Side-chain substitutions in a minibinder against YcgF

The surface that the binder covered on YcgF, the blue light- and temperature-regulated antirepressor from Alphaproteobacteria, comprised an exposed strand with its flanking loops, a helix near the amino terminus, and the carboxy-terminal end of the chain. All structures were computed, and every outcome came from a predicted score for the interface, with nothing measured.

The target sequence, possibly a single domain of the protein, was: MNLTRLVYYSQHNPSMSLGVPDLIATCHRNNAALDVTGFLQFNGHSFLQVLEGGRAEVSSLYNRIVTDPRHLNVILIQCCDVRERMFPGWSMGLHEGMDEQTKKVFLRYFSGNTVNPETIGADSLLAALRDLSREMA

The 89-residue starting binder was: SSKIYEFEAPVSGLDEPVLSDEDKRLSEFRGEDDEKGLNITVYVYKDFEGKVAVVGRFRRRNGSALVVPAPATADGSTVRAELSEDLNQ

Here is the predicted structure of the unmutated complex.
């Protein structure tokens, strides 16, 4: 019944490949079995991800991410109960890249383009990610 | 407001099992929206349970991309979906 939102940062392990098909396959399997939604941003070296769903399902996905060799230095930014999904679409969206329009979105909420996961404000990060999910054109 | 992109295409292999992976990419279709400055790729997948899934990748030229899953249906060999570059609809 309750929804959990989990937000984390990690670094991409450069010795491991990362592919959109792998993300898509994971999202479809999780949607069919777990009813988890969210949004993933990859800027070329770091991941920022929001997961929304049942507490057990979100926890299980986070534990899998922490043990996945494609992720290094995983840092939990937020984990809380929420009343509604921020990303209620199909299952999981992905934004990749850090072009000038993307940098402008981050500058709405931060003094620069570099995310420091130890100090970043979760609400500002979530606002930036929601803007990215809506402003491709 | 976001634009809805209607997708409909015949896709080979919808009736064949996926035996080694949960999902397989069956097809890739490329298009453009010149007015919005977007390159659009549509990926069609099927898992070993026979479920069809569609994902749209909306890329600014020389720039960032947004990848958005979409609900899809299959009727015989034809796959249909509606895609949007706005994840939150």
């Amino acid at each position: 019944m309750n929804l959990t939102r989990l937000v984390y940062y990690s670094q991409h392990n450069p010795s491991m490949s990362l592919g959109v098909p792998d993300l898509i396959a994971t999202c479809h399997r999780n949607n069919a079995a777990l009813d988890v939604t969210g949004f993933l941003q990859f800027n070329g070296h770091s991941f920022l991800q929001v997961l929304e769903g049942g507490r057990a399902e979100v926890s299980s996905l986070y534990n899998r991410i922490v043990t996945d060799p494609r992720h290094l230095n995983v840092i939990l930014i937020q984990c809380c109960d929420v009343r509604e999904r921020m990303f209620p679409g199909w299952s999981m969206g992905l934004h990749e890249g850090m072009d000038e329009q993307t940098k402008k979105v981050f500058l709405r909420y931060f003094s620069g383009n570099t995310v420091n996961p130890e100090t970043i404000g979760a609400d500002s990060l979530l606002a930036a990610l929601r803007d990215l999910s809506r402003e491709m054109a | 407001s976001s634009k809805i992109y209607e997708f409909e295409a015949p896709v080979s292999g919808l009736d064949e099992p996926v035996l080694s992976d949960e999902d397989k990419r069956l097809s890739e279709f490329r298009g453009e929206d010149d007015e919005k400055g977007l390159n659009i790729t549509v990926y069609v997948y099927k898992d070993f349970e026979g479920k069809v899934a569609v994902v749209g990748r909306f890329r600014r030229r020389n720039g960032s991309a947004l990848v958005v899953p979409a609900p899809a249906t299959a009727d015989g060999s034809t796959v249909r979906a509606e895609l949007s570059e706005d994840l939150n609809q």

Each trial altered the best design so far, called the working design, and was judged against it. All substitutions were in the binder.

Trial 1 changed arginine 57 to lysine, alanine 65 to valine, alanine 70 to leucine and glutamate 85 to lysine. Arg57 had formed a salt bridge with target Glu96, and Ala65 had paired with that residue's backbone. Ala70 had grazed target Trp90, while Glu85 had rested on target Met136. The variant was far inferior by the score and was dropped. It could not be placed reliably on the target, so no single substitution could be blamed.

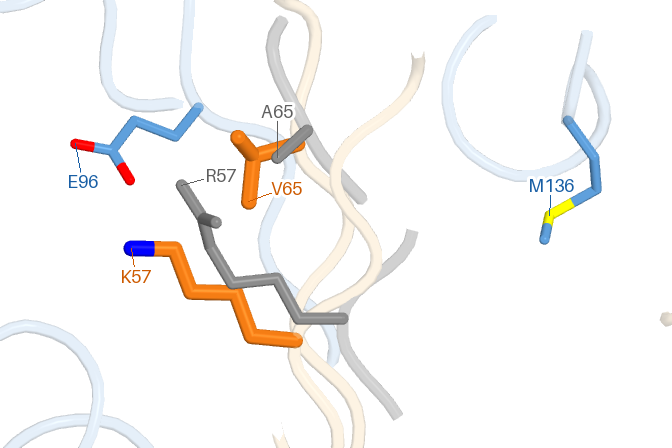
Alanine 65 to valine and arginine 57 to lysine near target Glu96 and Met136, with old side chains gray, new ones orange and target residues blue. Throughout, dashed lines are the polar contacts of just the one model drawn; the text goes by what most predictions agree on, which may be fewer bonds.

Trial 2 changed valine 67 to tyrosine, at a strand position that had lain against target Leu94 and hydrogen bonded to its backbone. The result was superior by the score and became the working design. Tyr67 kept those contacts, reached target Val20 and Pro21, and hydrogen bonded to target Glu96. Binder Arg25 and Tyr45 gained polar contacts with target Asp22, although binder Arg57 lost its salt bridge. The longer side chain may have helped by spanning the target's helix and strand.

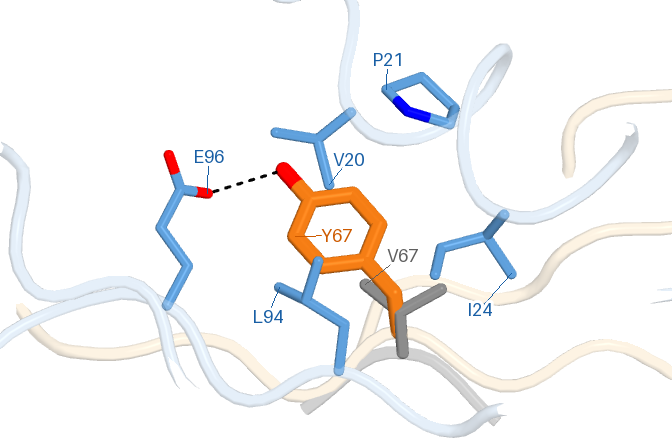
Valine 67 to tyrosine, with target Val20, Pro21, Ile24, Leu94 and Glu96.

Trial 3 changed tyrosine 45 to tryptophan. From its strand, Tyr45 had hydrogen bonded to the backbone of target Pro21 and Asp22 and to the Asp22 side chain, while touching Ala25. This proved inferior by the score, and tyrosine stayed. Trp45 lay against target Ala25 and His28 without those hydrogen bonds, suggesting that a larger ring could not replace a well-placed hydroxyl.

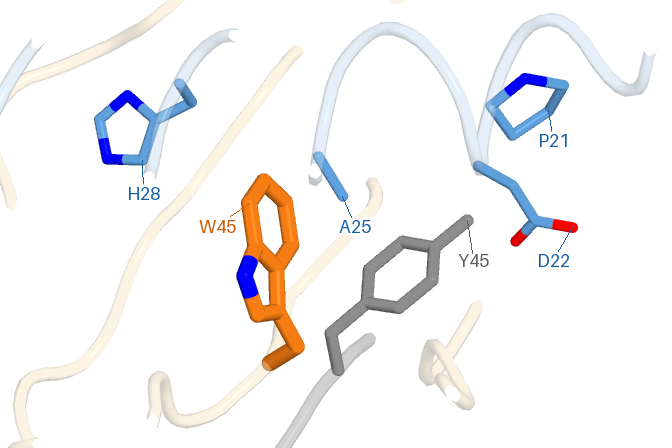
Tyrosine 45 to tryptophan, with target Pro21, Asp22, Ala25 and His28.

Trial 4 changed aspartate 23 to proline in a loop, where the aspartate had formed a salt bridge with target Arg29. By the score the variant was superior, and it was carried forward. Pro23 sat against Ala25, Thr26 and Arg29 of the target helix, and neighbouring binder Glu22 gained a hydrogen bond to target Thr26. Because proline restricts the backbone, it may have held the loop in a shape that matched the helix.

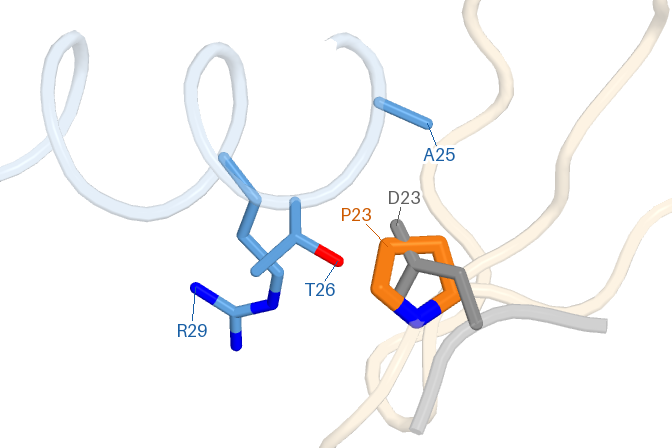
Aspartate 23 to proline, with target Ala25, Thr26 and Arg29.

Trial 5 changed glycine 63 to threonine, at a loop position in marginal contact with target Asp99. The two designs were about level by the score, and glycine was retained. Thr63 also only brushed Asp99, so the added side chain apparently found little to engage.

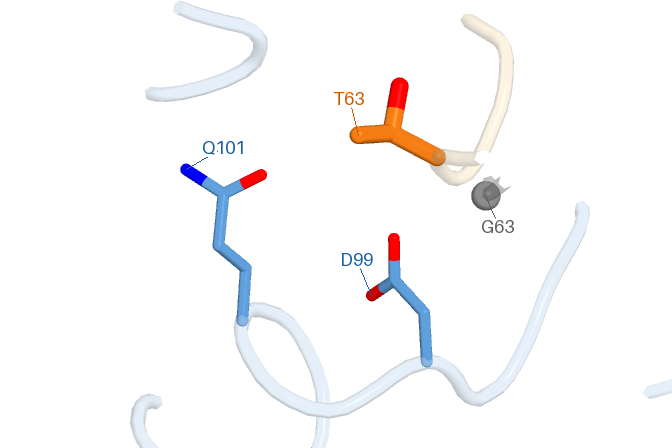
Glycine 63 to threonine, with target Asp99 and Gln101.

Trial 6 changed asparagine 88 to arginine in the binder's tail, where Asn88 had hydrogen bonded to target Arg134. The score was essentially unchanged, and the working design stood. Arg88 leaned on Arg134 without the hydrogen bond, which suggested that this bond contributed little.

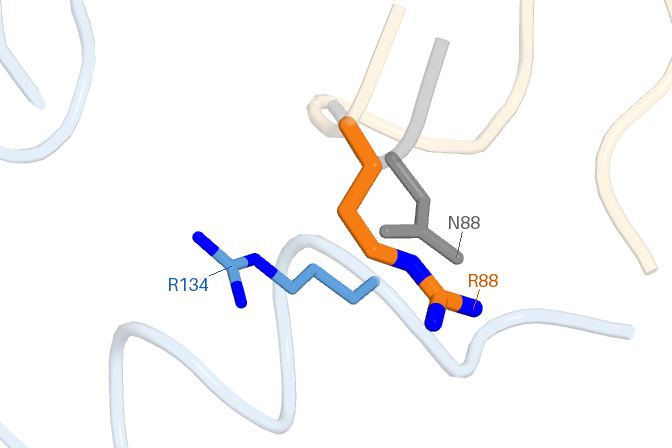
Asparagine 88 to arginine, with target Arg134.

Trial 7 changed lysine 36 to tyrosine, leucine 38 to isoleucine, tyrosine 43 to histidine and alanine 70 to glycine. Lys36, in a loop, had touched target Ala137. Among the strand residues, Tyr43 had rested on target Pro21, Leu38 had grazed target Met136 and Ala137, and Ala70 had grazed target His28. The combination was inferior by the score and was set aside. His43 still met Pro21 and Gly70 still grazed His28, but Tyr36 and Ile38 had little or no hold on the target, and binder Glu22 and Arg60 lost hydrogen bonds. Several small losses may have added up.

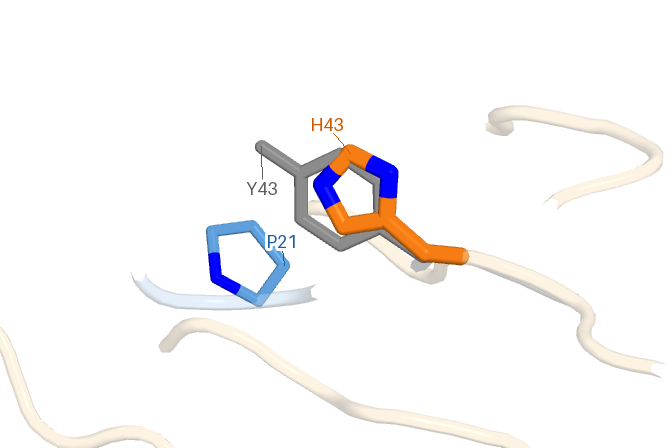
Tyrosine 43 to histidine, with target Pro21.

Trial 8 changed phenylalanine 48 to proline, alanine 65 to arginine, tyrosine 67 to valine and leucine 87 to proline. In the loops, Phe48 had touched target Arg29, and Leu87 had touched target Phe87, Gly89 and Trp90. Ala65 had paired with the backbone of target Glu96, and Tyr67 had spanned the target's helix and strand. This variant was superior by the score, and all four substitutions entered the working design.

Arg65 kept the backbone pairing and added a salt bridge to target Glu96, as binder Arg59 lost its own. Val67 contacted target Val20, Ile24 and Leu94, while Pro48 met target Arg29 and Pro87 met target Trp90. The new charge pair was a plausible contributor, but no substitution was isolated, and the trial did not show that valine itself outperformed tyrosine.

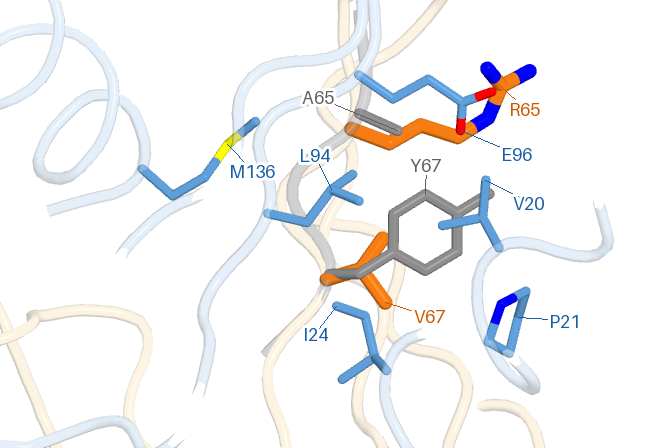
Tyrosine 67 to valine and alanine 65 to arginine, with target Val20, Pro21, Ile24, Leu94, Glu96 and Met136.

Trial 9 changed proline 23 to leucine, where the ring had sat against target Ala25, Thr26 and Arg29. The variant was far inferior by the score and was not kept. Leu23 touched the same residues, but binder Glu22 lost its hydrogen bond to target Thr26, and binder Leu38 and Glu85 came away from target Met136. Proline's value therefore seemed to lie in shaping the loop more than in supplying nonpolar surface.

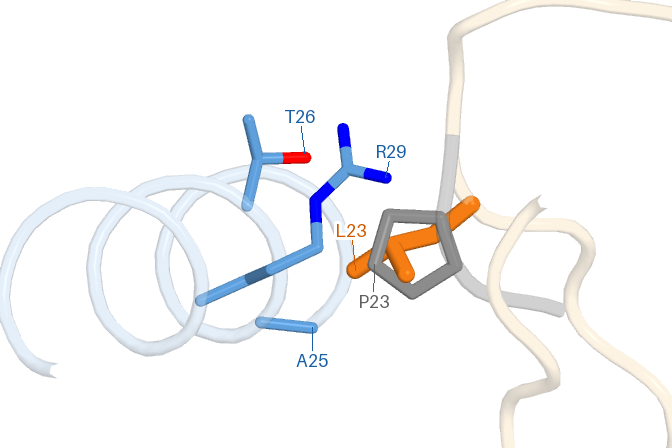
Proline 23 to leucine, with target Ala25, Thr26 and Arg29.

Trial 10 changed arginine 60 to alanine, leucine 66 to glutamate, valine 67 to leucine and aspartate 86 to threonine. Arg60 had hydrogen bonded to the backbone of target Met136, and Leu66 had nestled among target Phe39, Trp90 and Met136. Val67 had contacted target Val20, Ile24 and Leu94, whereas Asp86 had only skimmed target Trp90 and Arg134. Far inferior by the score, the variant was discarded. No dependable model of the complex emerged. Placing a charge in the hydrophobic site of Leu66 was probably costly, although the other substitutions could also have been responsible.

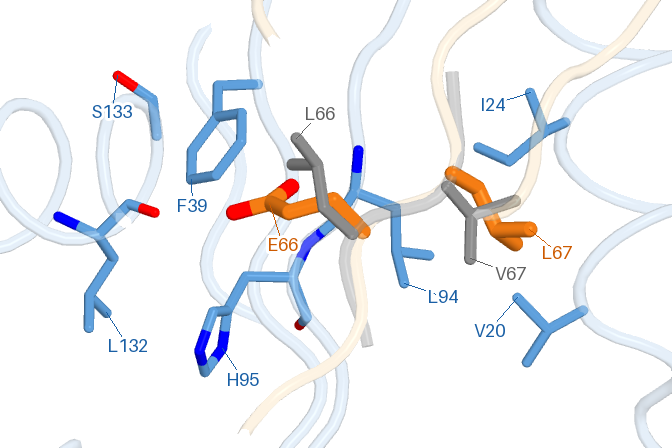
Valine 67 to leucine and leucine 66 to glutamate, overlaid on the working design's pose, with target Val20, Ile24, Phe39, Leu94, His95, Leu132 and Ser133.

Trial 11 changed glutamate 85 to serine, at a loop position that had rested on target Met136 and Ala137. The result was comparable by the score, so glutamate remained. Ser85 touched Met136 and hydrogen bonded to its backbone, while binder Arg60 lost its corresponding bond. The gain and the loss may have cancelled.

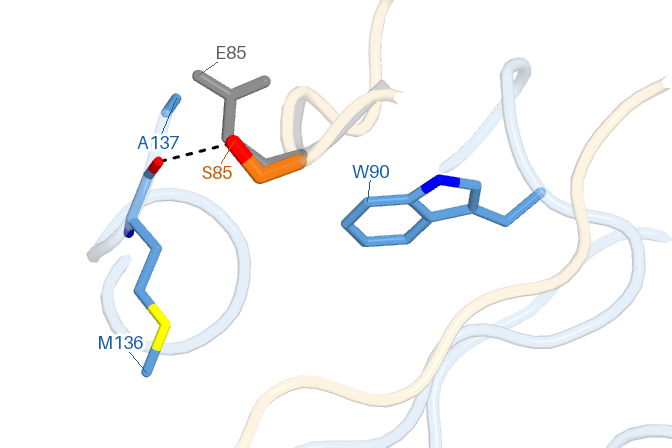
Glutamate 85 to serine, with target Trp90, Met136 and Ala137.

Trial 12 changed arginine 60 to isoleucine. This loop arginine had both lain against target Met136 and hydrogen bonded to its backbone. By the score the variant was far inferior, and arginine was kept. The binder's placement was too uncertain to assign new contacts. A short, branched, nonpolar side chain presumably lacked the reach and hydrogen bond donors suited to the end of the target chain, and loss of this arginine may also have mattered in trial 10.

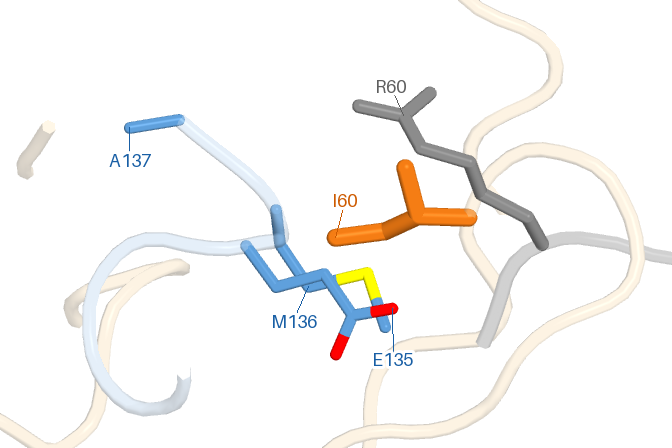
Arginine 60 to isoleucine, overlaid on the working design's pose, with target Glu135, Met136 and Ala137.

Trial 13 changed proline 23 to isoleucine, again at the contact with target Ala25, Thr26 and Arg29. It was inferior by the score, and proline stayed. Ile23 reached only Ala25, and the bond from binder Glu22 to target Thr26 was again lost, consistent with a role for proline in loop shape. The contacts did not explain why isoleucine cost less than leucine.

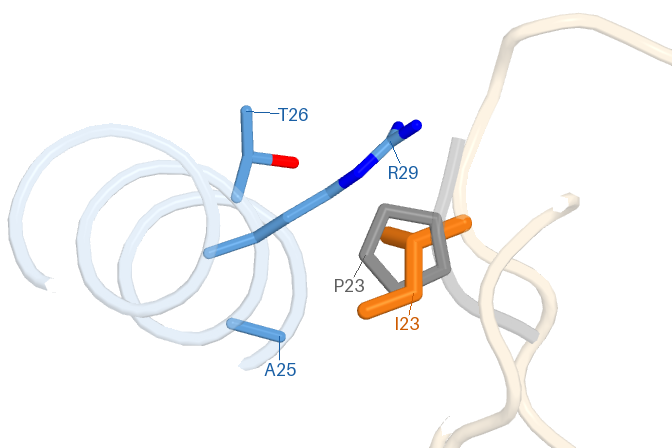
Proline 23 to isoleucine, with target Ala25, Thr26 and Arg29.

Trial 14 changed valine 67 to tryptophan, where valine had fitted against target Val20, Ile24 and Leu94. The substitution was inferior by the score and was not adopted. Trp67 kept the backbone pairing, exchanged target Ile24 for Pro21 and hydrogen bonded to target Glu96, while binder Val55 lost contact with target Pro21. Tyrosine had made similar contacts with the opposite outcome, so the larger ring may have crowded its neighbours, or the substitutions adopted since may have changed what suited the site.

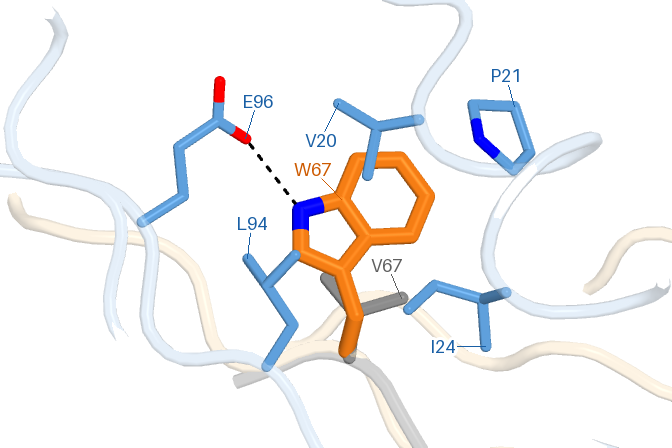
Valine 67 to tryptophan, with target Val20, Pro21, Ile24, Leu94 and Glu96.

Trial 15 changed tyrosine 43 to valine, at the strand position that had rested on target Pro21. The outcome was far inferior by the score, and tyrosine was retained. Val43 still touched Pro21, although binder Leu38 and Glu85 lost contact with target Met136. Aromatic rings stack well on proline, and tyrosine may have covered it better than valine or the smaller histidine of trial 7, but the contacts alone did not account for so large a loss.

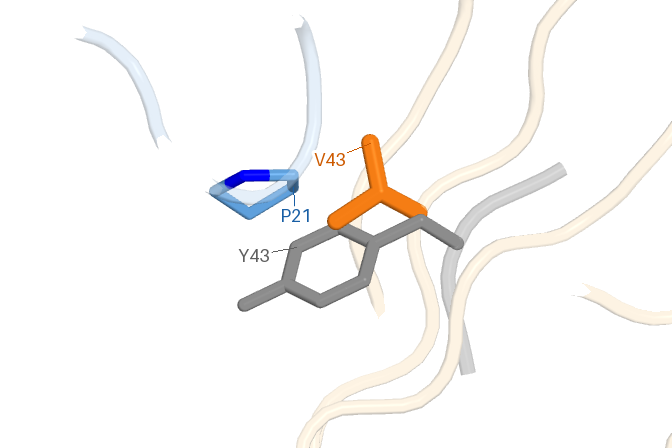
Tyrosine 43 to valine, with target Pro21.

Trial 16 changed serine 1 to arginine, arginine 65 to serine, aspartate 86 to proline and proline 87 to glutamate. Arg65 had formed a salt bridge with target Glu96, and Pro87 had lain on target Trp90. Ser1 had only brushed target Ala137, as Asp86 had target Trp90 and Arg134. The variant was inferior by the score, leaving the working design in place. Ser65 kept only the backbone pairing, and the other new residues made faint or no steady contact. Losing the contacts of Arg65 and Pro87 was a likely cause, even though binder Arg57 regained a salt bridge to target Glu96.

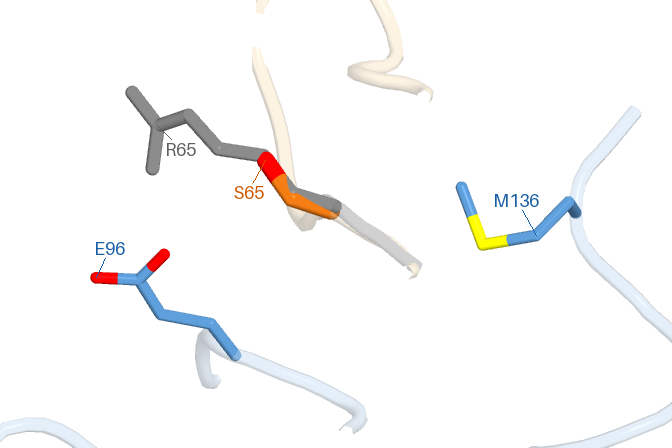
Arginine 65 to serine, with target Glu96 and Met136.

The best design overall was that of trial 8, which was far superior to the start by the score and had a confidently predicted interface. It differed from the start by aspartate 23 to proline, phenylalanine 48 to proline, alanine 65 to arginine and leucine 87 to proline, position 67 having returned to valine.

Its sequence was: SSKIYEFEAPVSGLDEPVLSDEPKRLSEFRGEDDEKGLNITVYVYKDPEGKVAVVGRFRRRNGSRLVVPAPATADGSTVRAELSEDPNQ

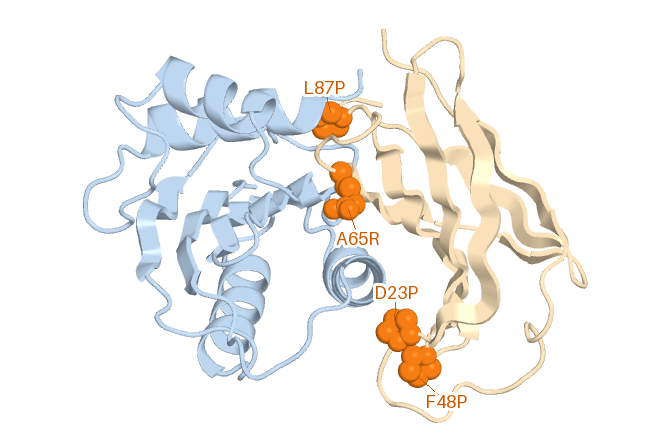
The whole final complex, with the target pale blue, the binder pale orange and the side chains that differ from the start as orange spheres.

The predictions favored a binder whose strand paired through positions 65 and 67 with the backbone of target Glu96 and Leu94. Along it, the best design placed Arg65 beside target Glu96 and hydrophobic Leu66 among target Phe39, Trp90 and Met136, although neither position was varied alone. Position 67 accommodated valine or tyrosine, with tyrosine ahead in their only direct comparison. Against the target helix, the predictions favored binder Pro23 in the loop, Tyr43 over target Pro21, and Tyr45 with its hydroxyl at target Asp22. At the end of the target chain they favored the long, polar side chain of binder Arg60, whereas Pro48 and Pro87 were supported only as part of a group.

The substitutions tried at binder positions 63, 85 and 88 made little difference when made singly. The predictions argued against leucine or isoleucine at 23, valine at 43, tryptophan at 45 or 67, isoleucine at 60 and, less certainly, a charged side chain at 66.